A nanobody against a VRR-NUC domain protein

The target is a VRR-NUC domain-containing protein from the Terrabacteria group: MTLLEKEIEAMLRRHVHAMGGLFYKFVSPGNNGVPDRIAVLPGGRIWFIELKSDTGTPAALQEWQVEQLRKRGANAVFIQGKQEAIDWCVAHGIEWDQVKKAREEEGGDAR

The starting binder is a nanobody: QVQLVESGGGSVQAGGSLRLSCAASGTIFSILTMGWFRQAPGKEREGVAALFTDNGKTYYADSVKGRFTVSLDNAKNTVYLQMNSLKPEDTALYYCAASKRFVVRFTEEEKYDYWGQGTQVTVSA

Folding the sequences together gives this model.
Amino acid sequence: MTLLEKEIEAMLRRHVHAMGGLFYKFVSPGNNGVPDRIAVLPGGRIWFIELKSDTGTPAALQEWQVEQLRKRGANAVFIQGKQEAIDWCVAHGIEWDQVKKAREEEGGDAR
Amino acid sequence: QVQLVESGGGSVQAGGSLRLSCAASGTIFSILTMGWFRQAPGKEREGVAALFTDNGKTYYADSVKGRFTVSLDNAKNTVYLQMNSLKPEDTALYYCAASKRFVVRFTEEEKYDYWGQGTQVTVSA
Repeated sequence: MTLLEKEIEAMLRRHVHAMGGLFYKFVSPGNNGVPDRIAVLPGGRIWFIELKSDTGTPAALQEWQVEQLRKRGANAVFIQGKQEAIDWCVAHGIEWDQVKKAREEEGGDAR
Repeated sequence: QVQLVESGGGSVQAGGSLRLSCAASGTIFSILTMGWFRQAPGKEREGVAALFTDNGKTYYADSVKGRFTVSLDNAKNTVYLQMNSLKPEDTALYYCAASKRFVVRFTEEEKYDYWGQGTQVTVSA
């Protein structure tokens, strides 16, 4: 059984908060498929996040919404499953304890 | 929907330099990671370098660190691999790759959605 979307969300929210960010549920009534989370990172960086469980798949409308945001220069991403949530955090200076430790043992940020 | 075209390969003597280019077209706004891979004759393909398109964070294999530099020209949607101090062991077919994901372990080939055809680099002694 894969992690539930709520469990992945809680993990992601916890790590965003730990680096001083904010993590909100986002609802846009009347606009189907918009990403359902917003992360606000230090420095004013805003990410629209469509969060999916390991077995979830993006609907075509969700893909379209993310593309529309990206076309306008906004940060938008699909995060499917725990590993992708960790990867997003690592890419933006948010370290999962396990990933940070593994990278330090491998000799730094190169991997 | 994303096409990658490499160029800039060729032959060079050891100690020389080459700059590879990877022009991206199509739905390029969907690309979060750009990477370079290489495959020498008789060897498995290996990751060389990568960058994230939103913040420019870069990664390098230990064998090329300090000699190769990956960079992105957003205006041209082109990723470059500047290869300096080339050695015969750098001889390989070099591939550009792109992912719709942040590939933090940049050598994981299965995470890359789009691949170019490759450009040959030959370094003679």

The site spans target helices bearing Glu67 to Lys71 and Gln83 to His92, and strands bearing Trp47, Val77 and Phe78. All structures and binding effects here are computed estimates that await experimental testing. Numbering is sequential along each chain, without an antibody scheme. Substitutions are always in the binder, and each design is made from and compared with the best so far, called the template.

The first design is Phe29Ser + Ser30Leu + Asn55Ile + Val104Ala. In CDR1, Phe29 packs against target Glu67, Arg70 and Lys71, while Ser30 grazes Arg70. Asn55 in CDR2 hydrogen-bonds to the target's Ala91 backbone, and Val104 in CDR3 meets its Asp87 and Val90. In this variant, the predicted interaction is weakened. No reliable pose emerges; lost packing and a lost hydrogen bond are plausible, inseparable causes.

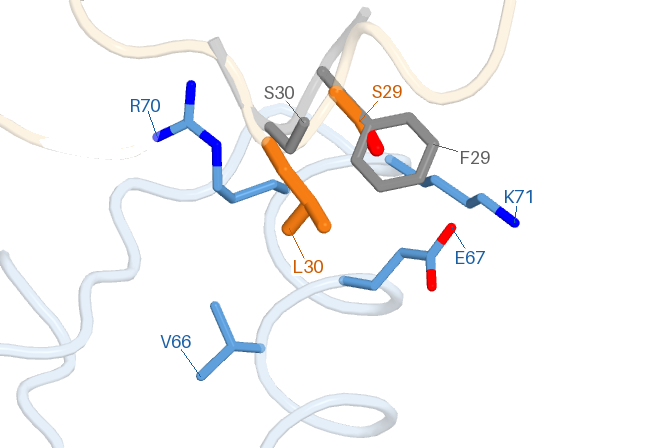
Phe29Ser and Ser30Leu near target Glu67, Arg70 and Lys71, with old side chains gray, new ones orange and target residues blue. In every panel, a dashed line is a polar contact in that particular model; only those that persist from model to model count as bonds in the text.

Asp54Asn alters a CDR2 residue that rests on target Trp47 and hydrogen-bonds to His92. Predicted binding under this substitution is impaired, and the binder's placement becomes uncertain. Since the amide preserves size but removes charge, the carboxylate probably matters here.

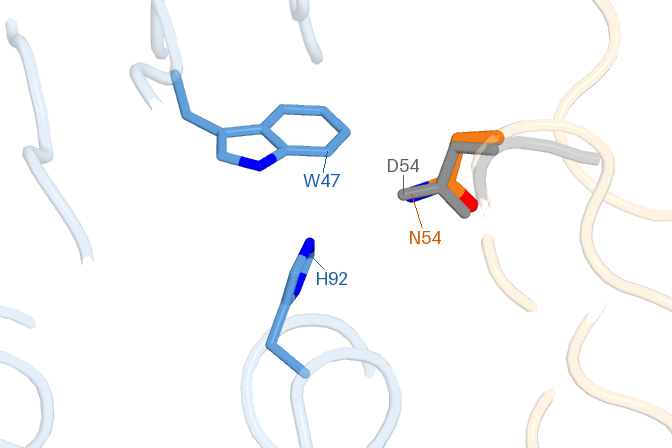
Asp54Asn beside target Trp47 and His92.

Ile28Thr + Thr107Gln changes peripheral residues: Ile28 has no steady contact, and Thr107 only brushes target Arg111. If these substitutions are made, binding is likely to be better. The pose shifts, but neither new residue holds a steady contact, so the contacts leave the gain unexplained. Both enter the template.

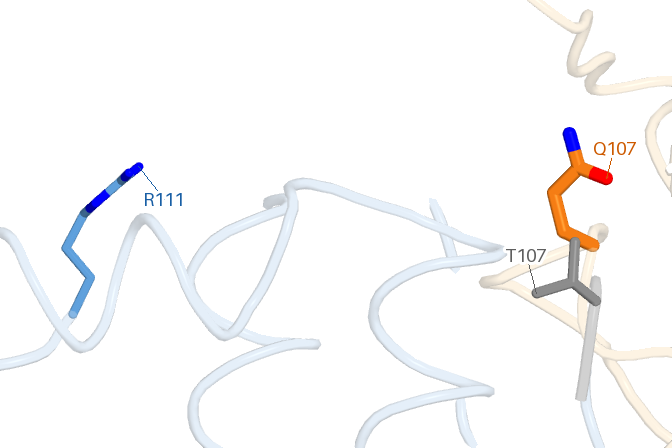
Thr107Gln near target Arg111.

Leu32Ile + Asp54Glu + Val104Leu + Glu108Asp conserves each residue's chemical class. Leu32 lies against target Arg70; Asp54 meets Trp47 and His92, with a backbone hydrogen bond to Arg45; Val104 covers Asp87 and Val90; Glu108 has no steady partner. The resulting complex is predicted to be tighter than the template's, and all four are kept.

Ile32 now also reaches target Val77. The longer Glu54 forms a salt bridge with Arg45 while retaining Trp47 and His92, and Leu104 adds a backbone hydrogen bond to Asp87. Binder Phe29 and Ile31 gain backbone hydrogen bonds to target Arg70, and binder Arg101 reaches Phe78. The closer fit may outweigh placing Asp108 near the like charge of target Asp87, though no single substitution can be credited.

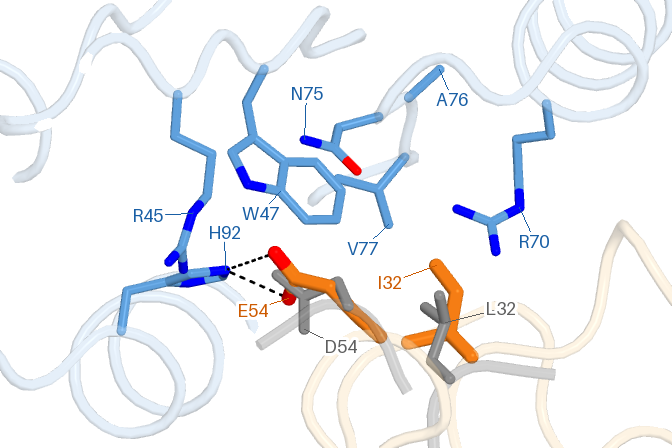
Asp54Glu and Leu32Ile among target Arg45, Trp47, Arg70, Val77 and His92.

Ser30Leu, now alone, replaces the serine that skims target Arg70. When it is introduced into the template, predicted binding improves, and it is carried forward. Leu30 packs against target Glu67, probably along its aliphatic portion, while binder Phe29 gives up that contact. The first design's decline therefore probably came from the accompanying substitutions.

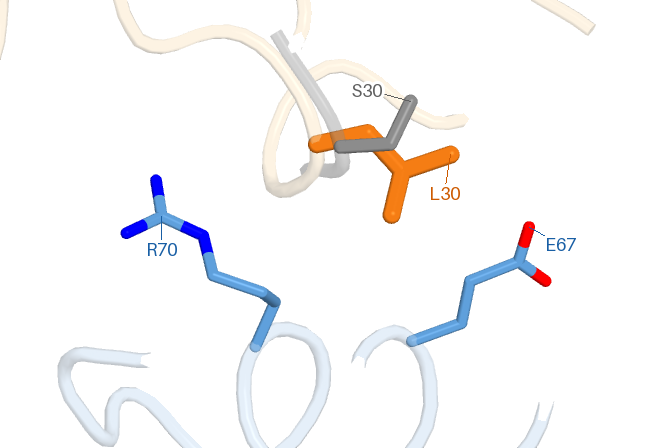
Ser30Leu beside target Glu67 and Arg70.

Phe102Ala + Leu104Phe alters two CDR3 residues. Phe102 sits among target Trp47, Val77, Asp87, Trp88, Ala91 and His92, and Leu104 lies over Asp87 and Val90. There is reason to expect that the pair makes binding much weaker. Ala102 touches only Trp88, and Phe104 holds Asp87 but loses Val90. A ring at 104 apparently cannot compensate for emptying the largely hydrophobic pocket around 102.

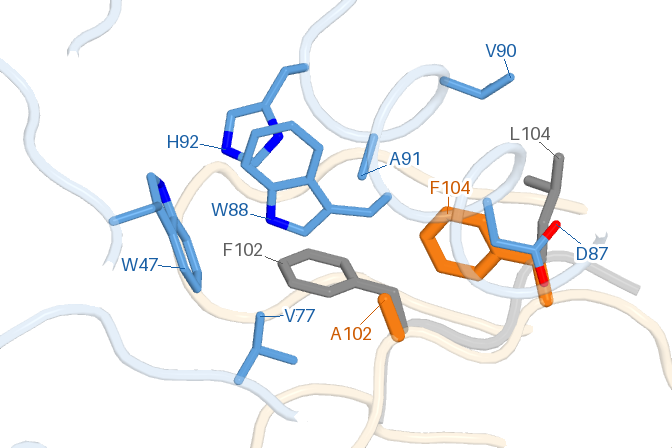
Phe102Ala and Leu104Phe with target Trp47, Asp87, Trp88 and Val90.

Phe52Asp + Arg105Asn replaces a ring resting on target Ala91 and an arginine that packs and hydrogen-bonds with Gln83. In this variant, the predicted interaction is greatly weakened, with no dependable pose. Aspartate seems ill suited to a nonpolar contact, and asparagine may be too short to reach Gln83; either could be responsible.

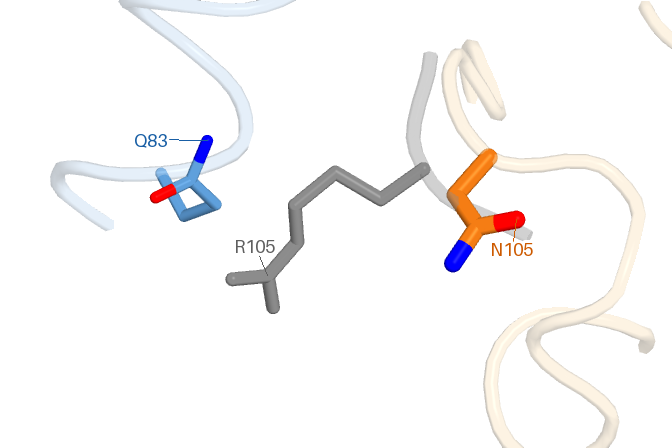
Arg105Asn beside target Gln83.

Arg101Tyr replaces a CDR3 residue that lies against target Phe78 and Glu84 and forms a salt bridge with the latter. Predicted binding is severely impaired, and the complex cannot be modelled with confidence. Tyrosine offers packing surface but no positive charge, which suggests that the ion pair is important.

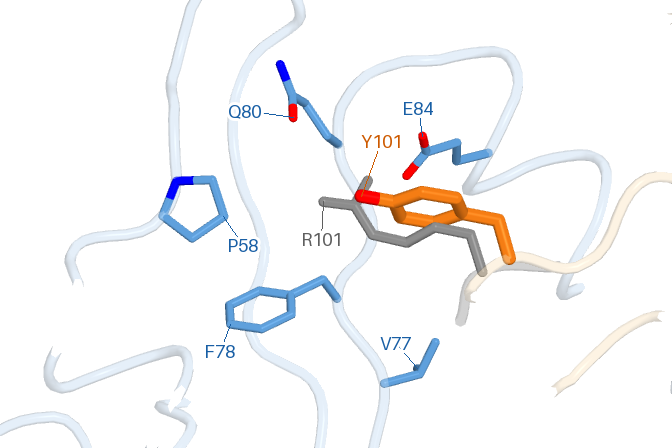
Arg101Tyr near target Phe78, Gln80 and Glu84.

Phe29Arg exchanges the ring lying on target Arg70 and Lys71 for a cation. If it is made, binding is likely to be far poorer. Arg29 keeps the backbone hydrogen bond to Arg70 but packs only on Lys71 and Gly73. Elsewhere, binder Lys100 gains a salt bridge with target Glu67, while binder Lys111 leaves Glu84 and Asp108 leaves Asp87. These basic target side chains probably accommodate a neutral ring better than another positive charge.

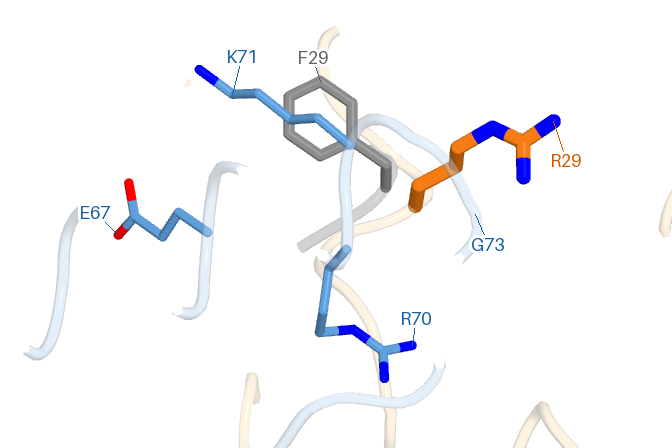
Phe29Arg among target Glu67, Arg70, Lys71 and Gly73.

Asn55Thr + Arg101Met + Phe102Lys + Val103Ile alters the hydrogen-bond partner of target Ala91, the ion partner of Glu84, the pocket ring and a valine glancing off Asp87. This complex is likely far looser than the template's, and its geometry is unresolved. Methionine cannot form the salt bridge and lysine would bring charge into the pocket, but individual effects are unknown.

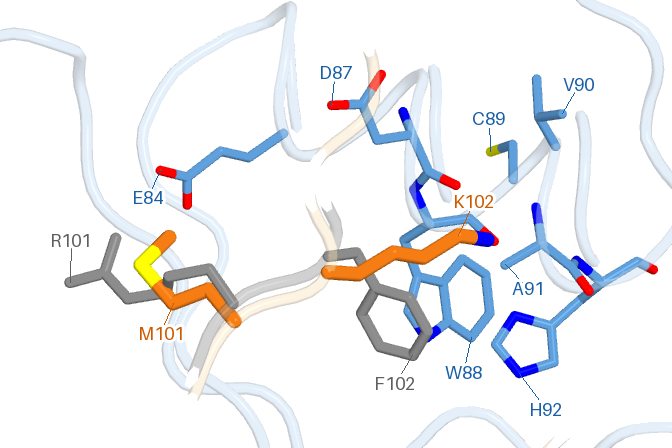
Phe102Lys and Arg101Met laid onto the template's pose, near target Glu84, Asp87, Trp88 and His92.

Phe29Trp + Leu30Gln + Phe52Trp + Val103His changes residues that meet, respectively, target Arg70 and Lys71, Glu67, Ala91 and, marginally, Asp87. When these are introduced, predicted binding declines sharply, leaving no credible pose. The larger rings may crowd the interface, or glutamine may forfeit leucine's packing.

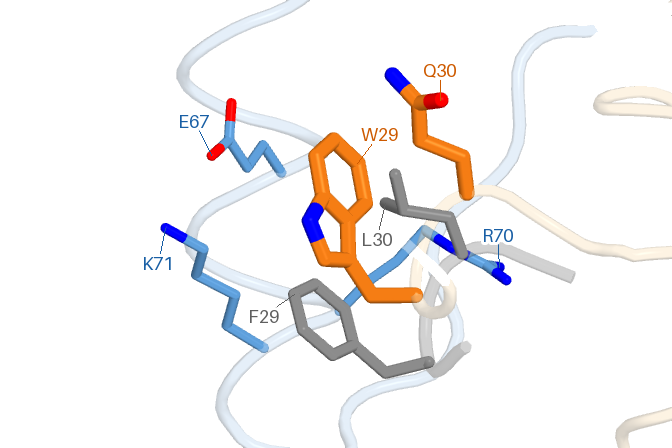
Phe29Trp and Leu30Gln near target Glu67, Arg70 and Lys71.

Phe102Tyr + Leu104Tyr adds a hydroxyl to the pocket ring and replaces the leucine over target Asp87 and Val90. There is reason to expect much weaker binding. Both tyrosines retain their predecessors' contacts, although binder Lys111 again leaves target Glu84 and Asp108 leaves Asp87. The contacts explain little here; burying a hydroxyl or adding bulk at 104 may be costly.

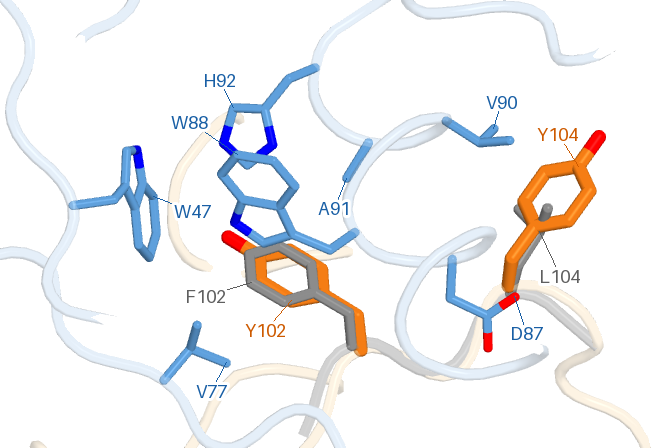
Phe102Tyr and Leu104Tyr with target Trp47, Asp87, Trp88, Val90 and His92.

Phe102Ile changes only the residue in the pocket lined by target Trp47 and Trp88. In this variant, the predicted interaction is weakened. Ile102 touches Glu84, Asp87 and Trp88 but misses Trp47, Val77, Ala91 and His92. Binder Arg101 gains a hydrogen bond to target Gln80 and loses packing on Glu84. Hydrophobicity alone seems insufficient without the ring's reach and flat shape.

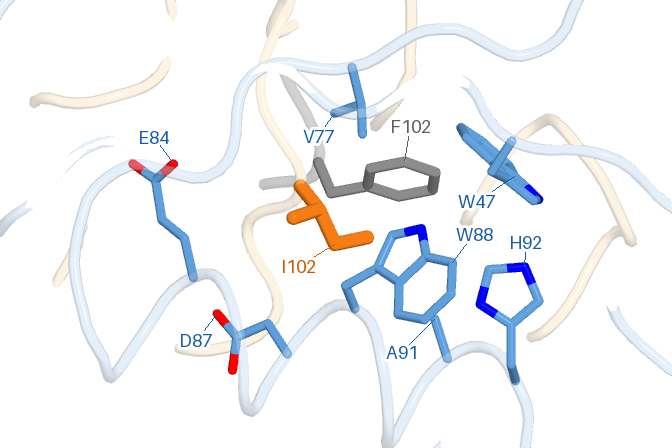
Phe102Ile among target Trp47, Glu84, Asp87, Trp88 and His92.

Phe29Ile + Asn55Arg replaces the ring on target Arg70 and Lys71 and the amide bonded to the Ala91 backbone. Predicted binding is heavily impaired, with no trustworthy pose. Isoleucine may cover less of the basic side chains, and arginine may be too long to preserve the hydrogen bond.

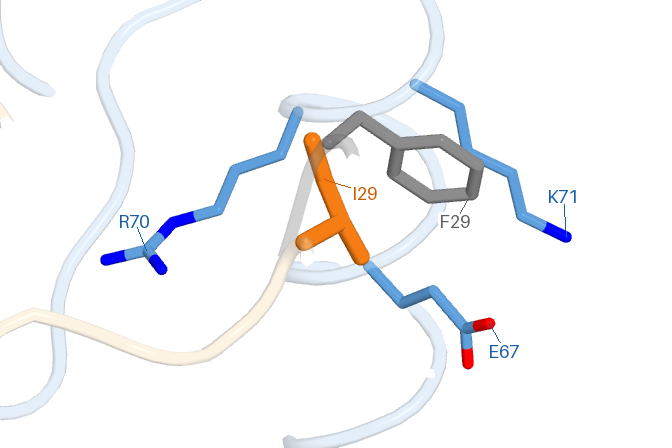
Phe29Ile near target Glu67, Arg70 and Lys71.

Arg101Ser shortens the side chain that contacts target Phe78 and Glu84. If it is made, binding is likely to be far poorer. No reliable pose is found. Small serine and bulky tyrosine thus fare alike, consistent with a need for arginine's charge and reach.

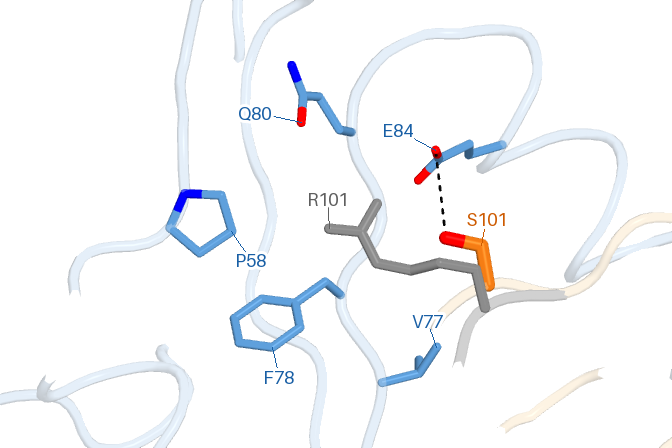
Arg101Ser near target Phe78, Gln80 and Glu84.

Leu30Tyr + Arg101Val + Phe102Gln + Leu104Ile alters the contacts with target Glu67, with Phe78 and Glu84, with the pocket, and with Asp87 and Val90. The complex is likely much looser than the template's, and its arrangement is uncertain. Losing both the salt bridge and the ring could suffice, so little can be concluded about positions 30 and 104.

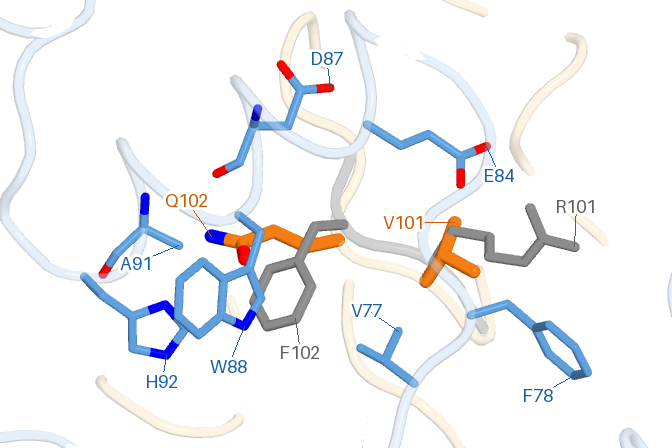
Phe102Gln and Arg101Val laid onto the template's pose, near target Phe78, Glu84 and Trp88.

Arg101Asp + Phe102Lys reverses the charge facing target Glu84 and replaces the ring between Trp47 and Trp88. When the pair is introduced, predicted binding declines steeply, without a convincing pose. Aspartate would probably repel Glu84, and lysine would be costly to bury.

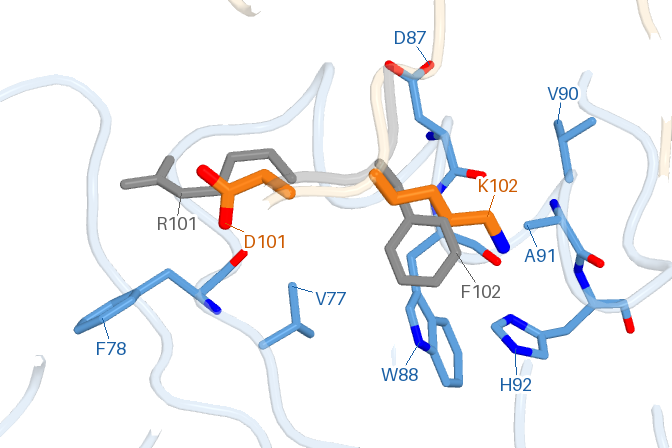
Phe102Lys and Arg101Asp laid onto the template's pose, near target Phe78, Asp87 and Trp88.

The best design overall is Ile28Thr + Ser30Leu + Leu32Ile + Asp54Glu + Val104Leu + Thr107Gln + Glu108Asp. It has a confidently modelled interface and is predicted to bind far better than the starting nanobody: QVQLVESGGGSVQAGGSLRLSCAASGTTFLIITMGWFRQAPGKEREGVAALFTENGKTYYADSVKGRFTVSLDNAKNTVYLQMNSLKPEDTALYYCAASKRFVLRFQDEEKYDYWGQGTQVTVSA

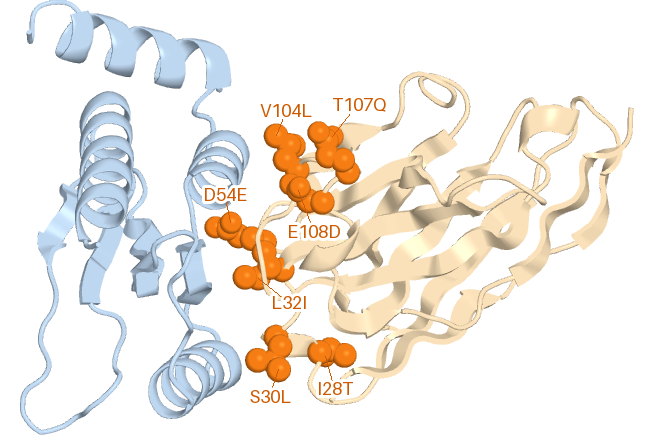
The final complex, with the target pale blue, the binder pale orange and side chains that differ from the start as orange spheres.

Against this target, the predictions favor Arg101 paired with target Glu84, Phe102 in the pocket between Trp47 and Trp88, and Phe29 across Arg70 and Lys71. They also favor leucine at 30 against target Glu67 and an acid at 54 beside Trp47 and His92, although Glu54's salt bridge with Arg45 is absent from the final model. Single substitutions support each of these positions.

Evidence is less direct for aliphatic Ile32 against target Arg70 and Val77, Leu104 over Asp87 and Val90, Phe52 on Ala91, and the hydrogen bonds of Asn55 and Arg105, all changed only in groups. Binder Lys57 and Lys111, which engage the target's Val90 backbone and Glu84, were never varied. The predictions disfavor removing the charge at 54 or 101, placing a cation at 29, and replacing the ring at 102. Aromatic residues at 104 are also suspect, though tried only alongside changes at 102.